# Reshaping a Minibinder for a Bacterial Carrier Domain

Our target today is a carrier domain-containing protein from Bacteria, and the sequence we use may be one domain of it. Its chain reads: MEQPLILEIIQDTFDSLQRVGLLENRVITDDNTILLGAGSPLDSIGFVTFITELEDRVVSQGDAPDFALVLSEIHDFNADAKHLTTGTLAKYIGHATGKTETPE

The binder is a 79-residue minibinder, and it starts out as: SRRAELISILLEYLKKVENQNDKEKKETFEKLLDELLEEGLINEKKKEILQKKLAEMAKAGGPNWDIYFIMSVIEIARQ

Predicted starting complex, target first:
């Protein structure tokens, strides 16, 4: 799955959380938005909702029907990263969905 | 759907533990696992795996271990 589409799906998920009241303000997706812990716009309920809805949206694209967000795999893939961010998450999704569909 | 039912229960428990210390969170998540078994969302083998993970994660602690445990429940229930 291509990075521009992944970032679009991430933005749609943030917008969905705002519409239902889990976010007070619109969160604009860039590579540096912290998702978990200090500096994150998401509390624990917001984070779990974001991850589970994001998973559903990625699966709904149809390119990787067995795709699942596994937090330990995200951490292992991004082991050098200081924080879980929209950027590190987008890279993981690209890897996990590209791995399933390689070679083209 | 069973996934939506599972997530709804997990979010309810995340709210319950919001102001709890690590010992209290462990006790609350033990009750979570009992409820998931009762609802048929996990079986006995999955409950045993998750009880072991809960004990290990609560003992180790660390930032956001409660969220990491909840994500582990989602993963294991899926199997």
């Amino acid at each position: 799955m291509e990075q521009p589409l992944i970032l679009e799906i991430i933005q749609d998920t943030f917008d969905s959380l705002q519409r239902v009241g889990l976010l007070e303000n619109r969160v604009i997706t860039d590579d540096n938005t912290i998702l978990l812990g200090a500096g994150s716009p998401l509390d624990s309920i917001g984070f779990v909702t974001f991850i589970t809805e994001l998973e559903d949206r990625v699966v709904s694209q149809g390119d990787a029907p067995d795709f699942a967000l596994v937090l330990s795999e995200i951490h292992d893939f991004n082991a050098d990263a200081k924080h879980l961010t929209t950027g590190t998450l987008a890279k993981y999704i690209g890897h996990a969905t590209g791995k399933t569909e390689t070679p083209e | 759907s069973r996934r939506a039912e599972l997530i709804s229960i997990l979010l309810e428990y995340l709210k319950k533990v919001e102001n709890q210390n690590d010992k209290e969170k462990k006790e609350t998540f033990e009750k979570l696992l009992d409820e998931l078994l009762e609802e048929g969302l996990i079986n006995e083998k999955k409950k045993e795996i998750l009880q072991k993970k809960l004990a290990e994660m609560a003992k180790a602690g660390g930032p956001n271990w409660d969220i990491y445990f909840i994500m582990s429940v989602i993963e294991i229930a899926r199997q």

Everything I say about structure or binding is computed from models, and none of it has been tested at the bench.

## 1. L11D

The variant here is L11D, in the binder's first helix. For L11D, the predicted binding affinity declines, and by a large margin. In the starting design, Leu11 rests against Ile45 and Val48 of the target, two greasy side chains. With Asp11 in its place, the model no longer settles on a dependable arrangement, so we can't read new contacts. The likely reason is charge: a carboxylate has little to gain beside Ile45 and Val48. Leu11 stays in the current lead.

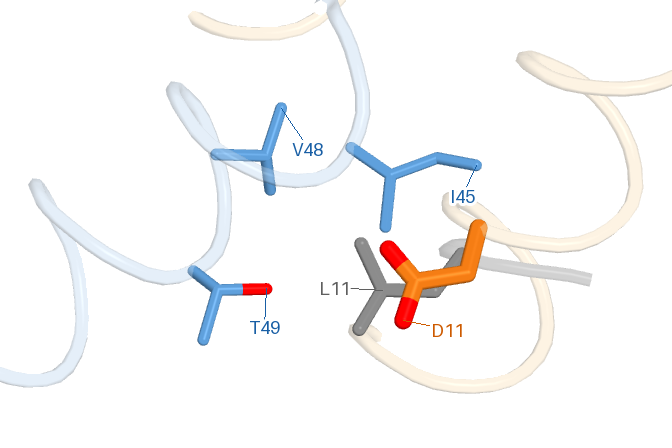
Close-up of L11D with target residues Ile45, Val48 and Thr49; the old side chain is gray, the new one orange and the target's residues blue. Each close-up shows one of several predicted models, with close polar atoms joined by dashes; the description keeps to bonds found in a majority of the models.

## 2. R3W

Now we go near the start of the same helix, with R3W. Taken alone, this variant may well bind the target far less tightly than the current lead, according to the predictions. Arg3 of the binder forms salt bridges with the target's Glu55 and Asp56, and its side chain hydrogen-bonds to the backbone of Thr52. Once Trp3 replaces it, the modeled placement is too uncertain to interpret. Trp carries no positive charge to offer those two acids, which probably accounts for much of the loss. Arg3 is kept.

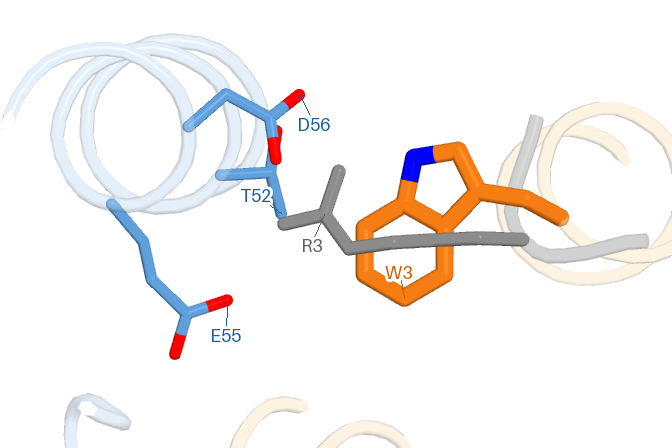
Close-up of R3W with target residues Thr52, Glu55 and Asp56.

## 3. R3K and K15R

This variant makes two substitutions in helix 1, R3K and K15R. If both were made, binding of this binder to the target would probably be about the same. Lys3 keeps the salt bridges to target Glu55 and Asp56 but gives up Arg3's hydrogen bond to the Thr52 backbone. Arg15 still lies against target Ile45, as Lys15 does. Both swaps preserve positive charge, which may be why so little changes, though the pair can't tell us what either does alone. Neither is carried forward.

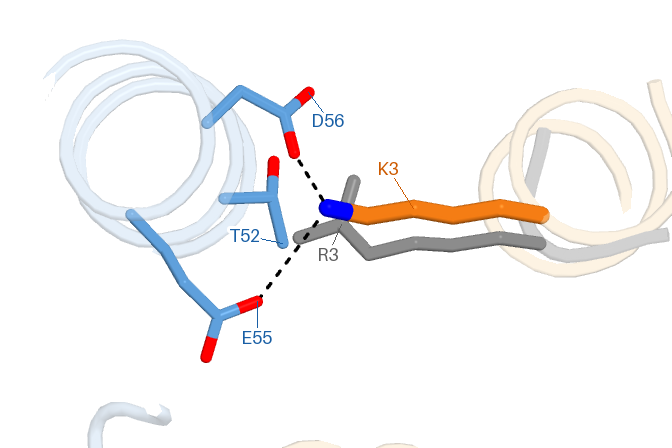
Close-up of R3K with target residues Thr52, Glu55 and Asp56.

## 4. E75D

We cross to helix 4 of the binder for E75D. For this variant, predicted binding to the target deteriorates. Glu75 sits against the target's Val70, and Asp75 still does. What disappears is a contact elsewhere, between the binder's Lys15 and target Ile45. Asp is one carbon shorter than Glu with the same charge, so reach may matter here, but the contacts at this position don't really explain the drop. Glu75 remains.

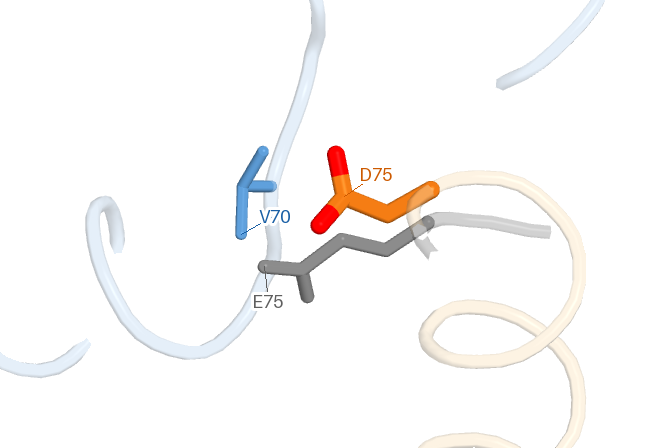
Close-up of E75D with target residue Val70.

## 5. I67Y

At the beginning of helix 4, we try I67Y. Bottom line on I67Y: much poorer binding, as the model sees it. Ile67 of the binder nestles among Leu36, Ser44 and Phe47 of the target. Tyr67 leaves the prediction without a trustworthy pose, so its own contacts remain unknown. Tyr is considerably bulkier than Ile, and my inference is that this pocket has no space for the added ring. The current lead keeps Ile67.

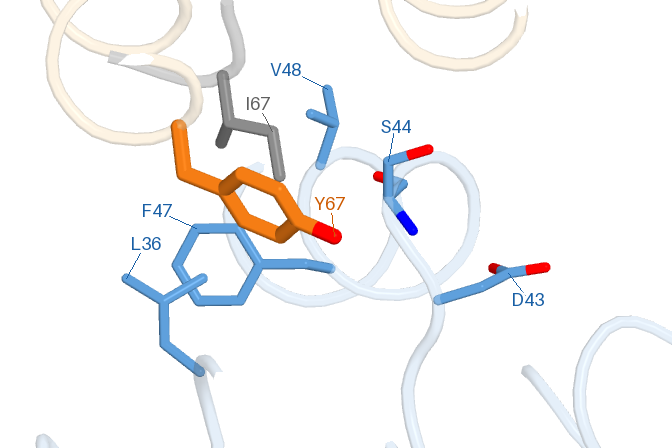
Close-up of I67Y with target residues Leu36, Asp43, Ser44, Phe47 and Val48.

## 6. N64V

Just ahead of helix 4, in a loop, comes N64V. For the N64V variant, the predicted binding affinity improves. Asn64 touches the target's Leu36, and Val64 touches the same residue. Away from the substitution, the binder's Met71 picks up a contact with target Phe47. A plausible reading is that a nonpolar side chain simply suits Leu36 better than a polar amide does. This variant becomes the current lead, so Val64 is carried forward.

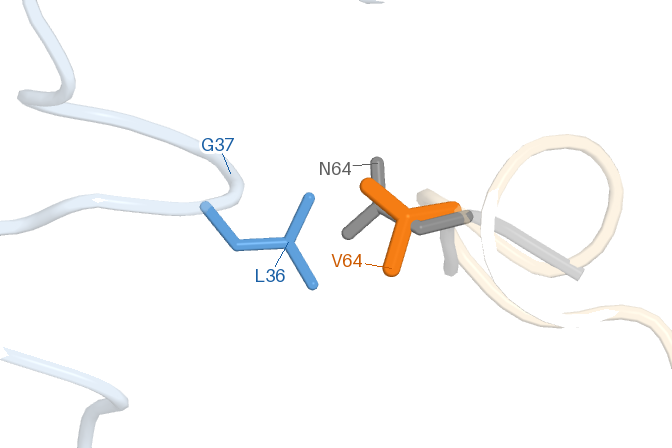
Close-up of N64V with target residues Leu36 and Gly37.

## 7. M71W

Further along helix 4, the substitution is M71W. Taken alone, this variant may well bind the target less tightly than the current lead, the predictions say. Met71 lies against Phe47, Ile51 and Leu71 of the target. Trp71 keeps all three, adds Leu69 and Ile74, and hydrogen-bonds through its side chain to the Leu69 backbone. Glu75 of the binder also gains a hydrogen bond to the backbone of target Leu71. So the contact list grows while the ranking falls, and the contacts don't explain that. The cost of fitting such a large side chain is one possibility. Met71 stays.

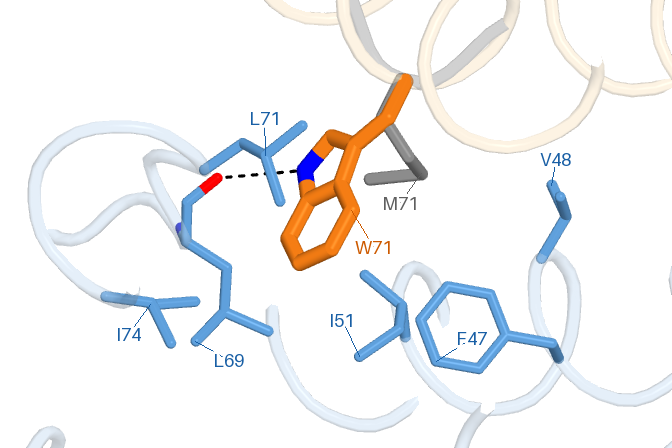
Close-up of M71W with target residues Phe47, Val48, Ile51, Leu69, Leu71 and Ile74.

## 8. M71T and I74V

Here two helix 4 substitutions arrive together, M71T and I74V. If both were made, binding of this binder to the target would probably be badly compromised. Met71 reaches target Phe47, Ile51 and Leu71, whereas the binder's Ile74 only grazes Val48 and Thr52. The double variant gives no reliable pose, so neither new side chain can be placed. Both substitutions shorten a nonpolar side chain or swap it for a smaller one, and lost greasy surface may be the problem. We can't divide the blame between them, and neither is kept.

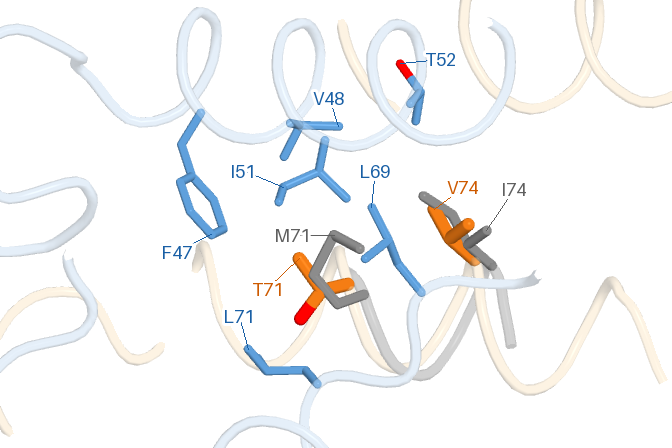
Close-up of M71T and I74V with target residues Phe47, Val48, Ile51, Thr52, Leu69 and Leu71.

## 9. Y68V and E75N

Another helix 4 pair follows, Y68V and E75N. For this variant, binding to the target probably improves. Tyr68 of the binder leans on target Leu36 and Leu71 and hydrogen-bonds to His75. Val68 gives nearly all of that up, keeping only a slight touch on Leu71. Asn75 stays against target Val70, as Glu75 did. Elsewhere, binder Met71 gains Val48, while binder Arg78 loses its contact with target Ala68. One possible benefit is that Asn75 puts no charge beside Val70, but the two substitutions are not separated, so neither earns the credit. Both enter the current lead.

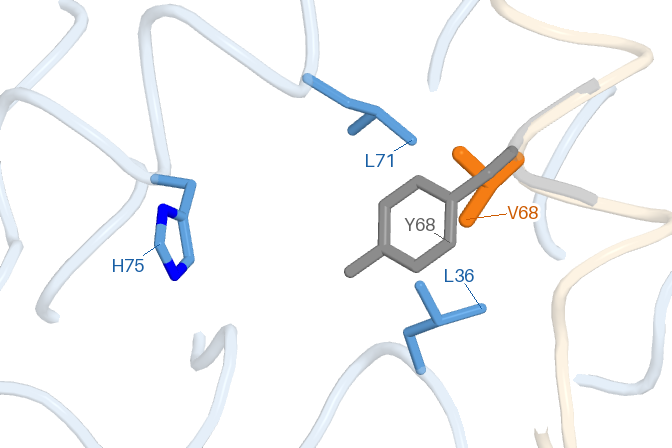
Close-up of Y68V with target residues Leu36, Leu71 and His75.

## 10. E35V and V68I

This variant combines E35V, in helix 2, with V68I, in helix 4. Bottom line on E35V with V68I: predicted binding is essentially unaffected. Position 35 makes no lasting contact with the target, whether it holds Glu or Val. Ile68, like Val68, only brushes target Leu71. With so little changing at the interface, a flat result is unsurprising. The current lead goes on unchanged, with Glu35 and Val68.

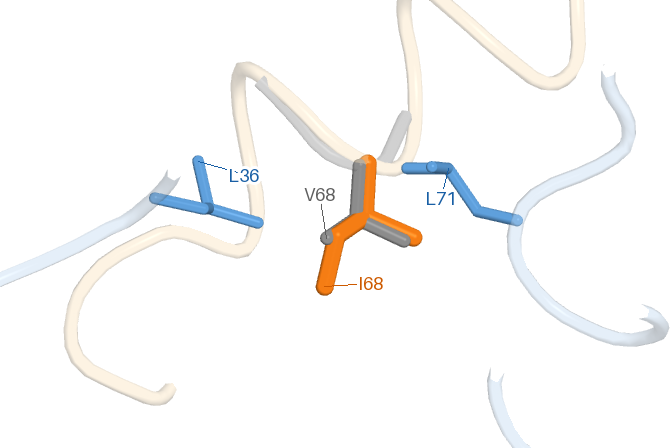
Close-up of V68I with target residues Leu36 and Leu71.

## 11. I67L

Back to position 67, this time with I67L. For the I67L variant, the predicted binding affinity declines sharply. Leu67 meets the same target residues as Ile67, namely Leu36, Ser44 and Phe47. The recorded loss is at a neighbor: binder Met71 no longer reaches target Val48. Leu and Ile have the same number of atoms but branch differently, so the site may be sensitive to side-chain shape as well as size. Ile67 holds its place.

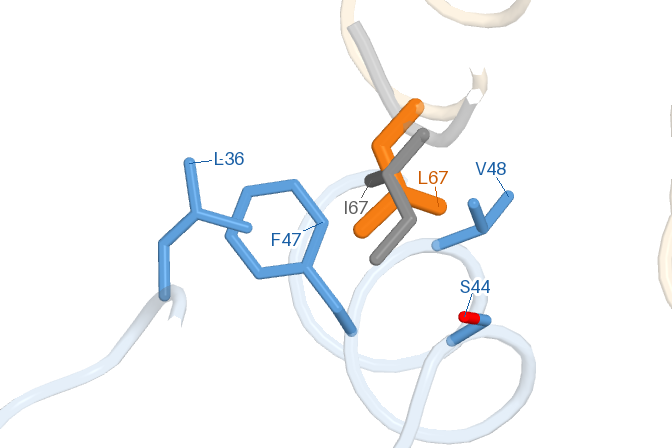
Close-up of I67L with target residues Leu36, Ser44, Phe47 and Val48.

## 12. N75F

At position 75 of the binder, the substitution is N75F. Taken alone, it may well leave the binder holding the target far less tightly than the current lead, by the model's estimate. Phe75 sits against target Val70, just as Asn75 does, and the binder's Val68 makes a firmer contact with target Leu71. Nothing in those contacts accounts for so large a fall. Phe is much bulkier than Asn, and crowding is a reasonable guess, no more. Asn75 is retained.

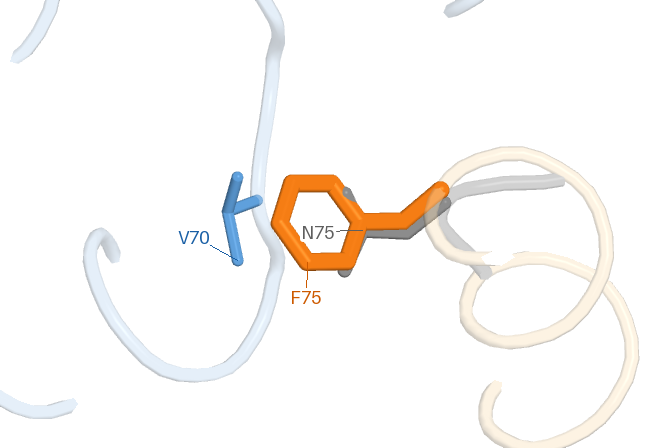
Close-up of N75F with target residue Val70.

## 13. I7L

In helix 1, we look at I7L. If I7L were made, binding of this binder to the target would probably be severely compromised. Ile7 lies against target Thr52, and Leu7 does too, with no other contact change to report. The contacts therefore leave the result unexplained. The two side chains differ only in where they branch, so shape is the remaining suspect. The current lead keeps Ile7.

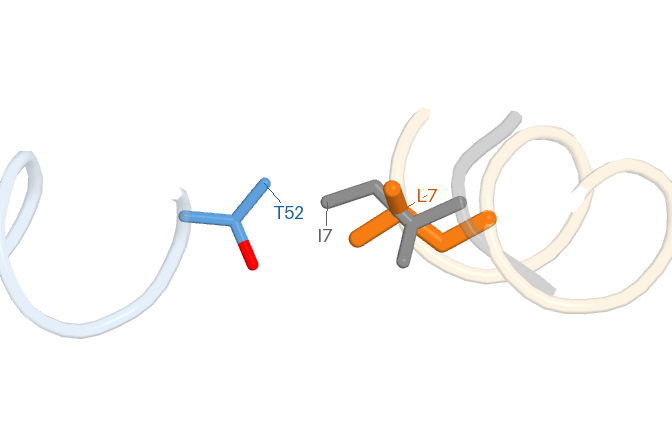
Close-up of I7L with target residue Thr52.

## 14. I67T

Position 67 returns with I67T. For this variant, binding to the target probably improves. Thr67 of the binder keeps the contacts Ile67 has with target Leu36, Ser44 and Phe47, and in helix 1 the binder's Leu14 gains target Ile45. Thr is slightly smaller than Ile and carries a hydroxyl, which may sit more comfortably near the polar Ser44. I67T joins the current lead.

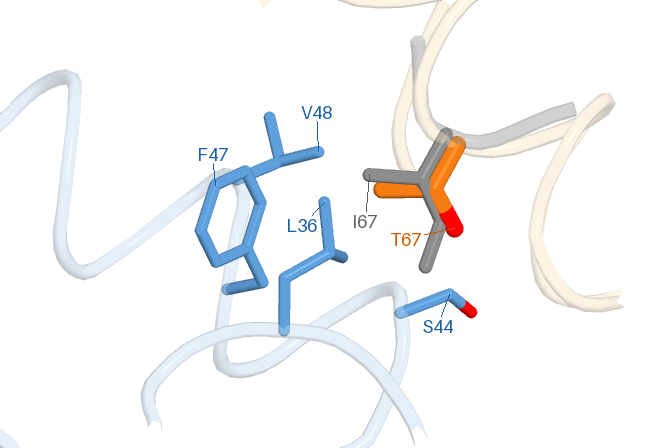
Close-up of I67T with target residues Leu36, Ser44, Phe47 and Val48.

## 15. I7R and I49K

Two substitutions come together here, I7R in helix 1 and I49K in helix 3. Bottom line on I7R with I49K: poorer binding is expected. Arg7 still rests against target Thr52, and position 49 has no steady contact with the target before or after. The change shows up next door, where binder Arg3 loses its hydrogen bond to the Thr52 backbone. Perhaps the larger, charged Arg7 disturbs that neighbor, though I49K can't be excluded as a contributor. Neither is kept.

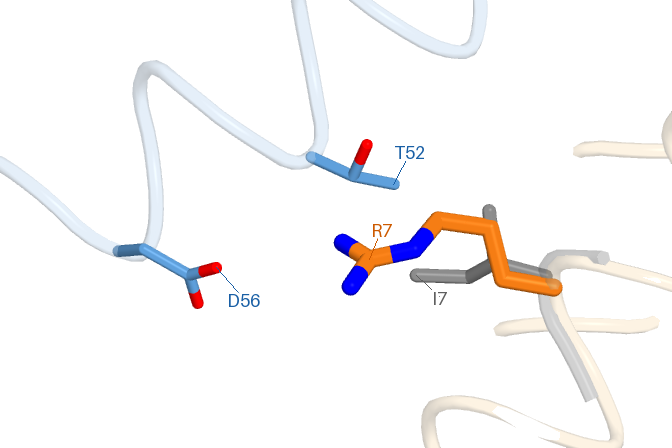
Close-up of I7R with target residues Thr52 and Asp56.

## 16. M71N

Met71 is replaced again, now by M71N. For the M71N variant, the predicted binding affinity drops steeply. Met71 touches Phe47, Val48, Ile51 and Leu71 of the target. Asn71 keeps only Leu71, while its side chain hydrogen-bonds to the backbones of Leu69 and Leu71. Nearby, binder Thr67 trades its packing on Ser44 for a hydrogen bond, and binder Asn75 gains one to the Leu69 backbone. The new polar contacts apparently don't repay the lost nonpolar ones. Met71 stays.

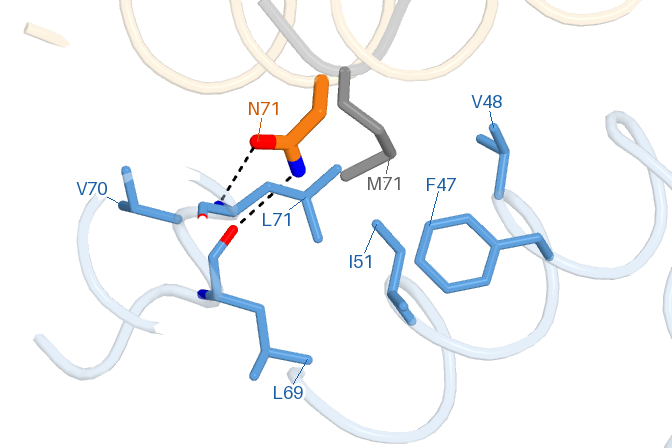
Close-up of M71N with target residues Phe47, Val48, Ile51, Leu69, Val70 and Leu71.

## 17. L11Q and L14R

This variant changes two helix 1 leucines, with L11Q and L14R. Taken together, they may well bind the target far less tightly than the current lead, the model suggests. Leu11 covers target Ile45 and Val48, and Leu14 covers those two plus Ser44. The altered helix yields no pose worth interpreting. Polar and charged side chains are poor partners for Ile45 and Val48, which fits the result, but the pair doesn't show which substitution hurts more. Both leucines remain.

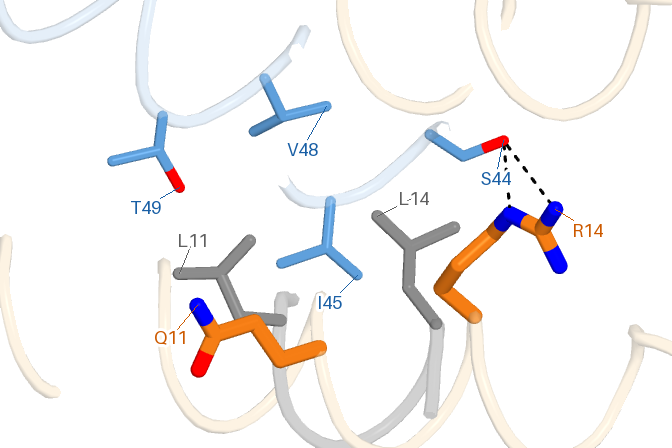
Close-up of L14R and L11Q with target residues Ser44, Ile45, Val48 and Thr49.

## The design we end with

The overall best is the I67T variant from trial 14, which also carries N64V, Y68V and E75N. It is predicted to bind far better than the starting design, and its modeled interface is confident. Its sequence is: SRRAELISILLEYLKKVENQNDKEKKETFEKLLDELLEEGLINEKKKEILQKKLAEMAKAGGPVWDTVFIMSVINIARQ

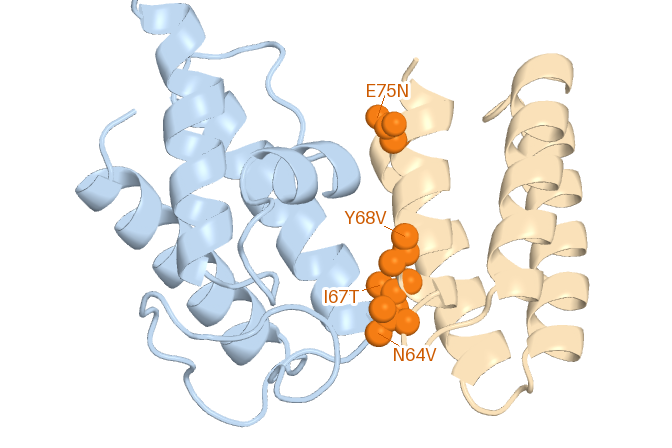
The whole final complex, with the target in pale blue, the binder in pale orange and the side chains that differ from the start as orange spheres.

## What this target wants from a binder

The predictions favor a nonpolar stripe along helix 1. Leu11 and Leu14 cover target Ile45 and Val48, and polar or charged replacements are best avoided, firmly so at position 11, less certainly at 14, which was changed only alongside it. Ile7, against Thr52, tolerates neither Leu nor, it seems, Arg. At position 3, positive charge suits Glu55 and Asp56: Arg works, Lys looks acceptable in a paired variant, and Trp does not.

On helix 4, Met71 is the side chain to protect. It spans Phe47, Val48, Ile51 and Leu71, and Trp and Asn both look worse, as does Thr in a paired variant. Position 67 wants something compact: Thr is favored over Ile, while Leu and Tyr fare badly. In the loop before it, nonpolar Val64 suits Leu36. Position 75, beside Val70, disfavors Phe, and Asp looked worse than Glu. Asn serves well there, although it arrived with Y68V, so its own share is unknown. Position 68 seems undemanding between Val and Ile.

Above all, a longer contact list is no guarantee of a better prediction, as M71W shows.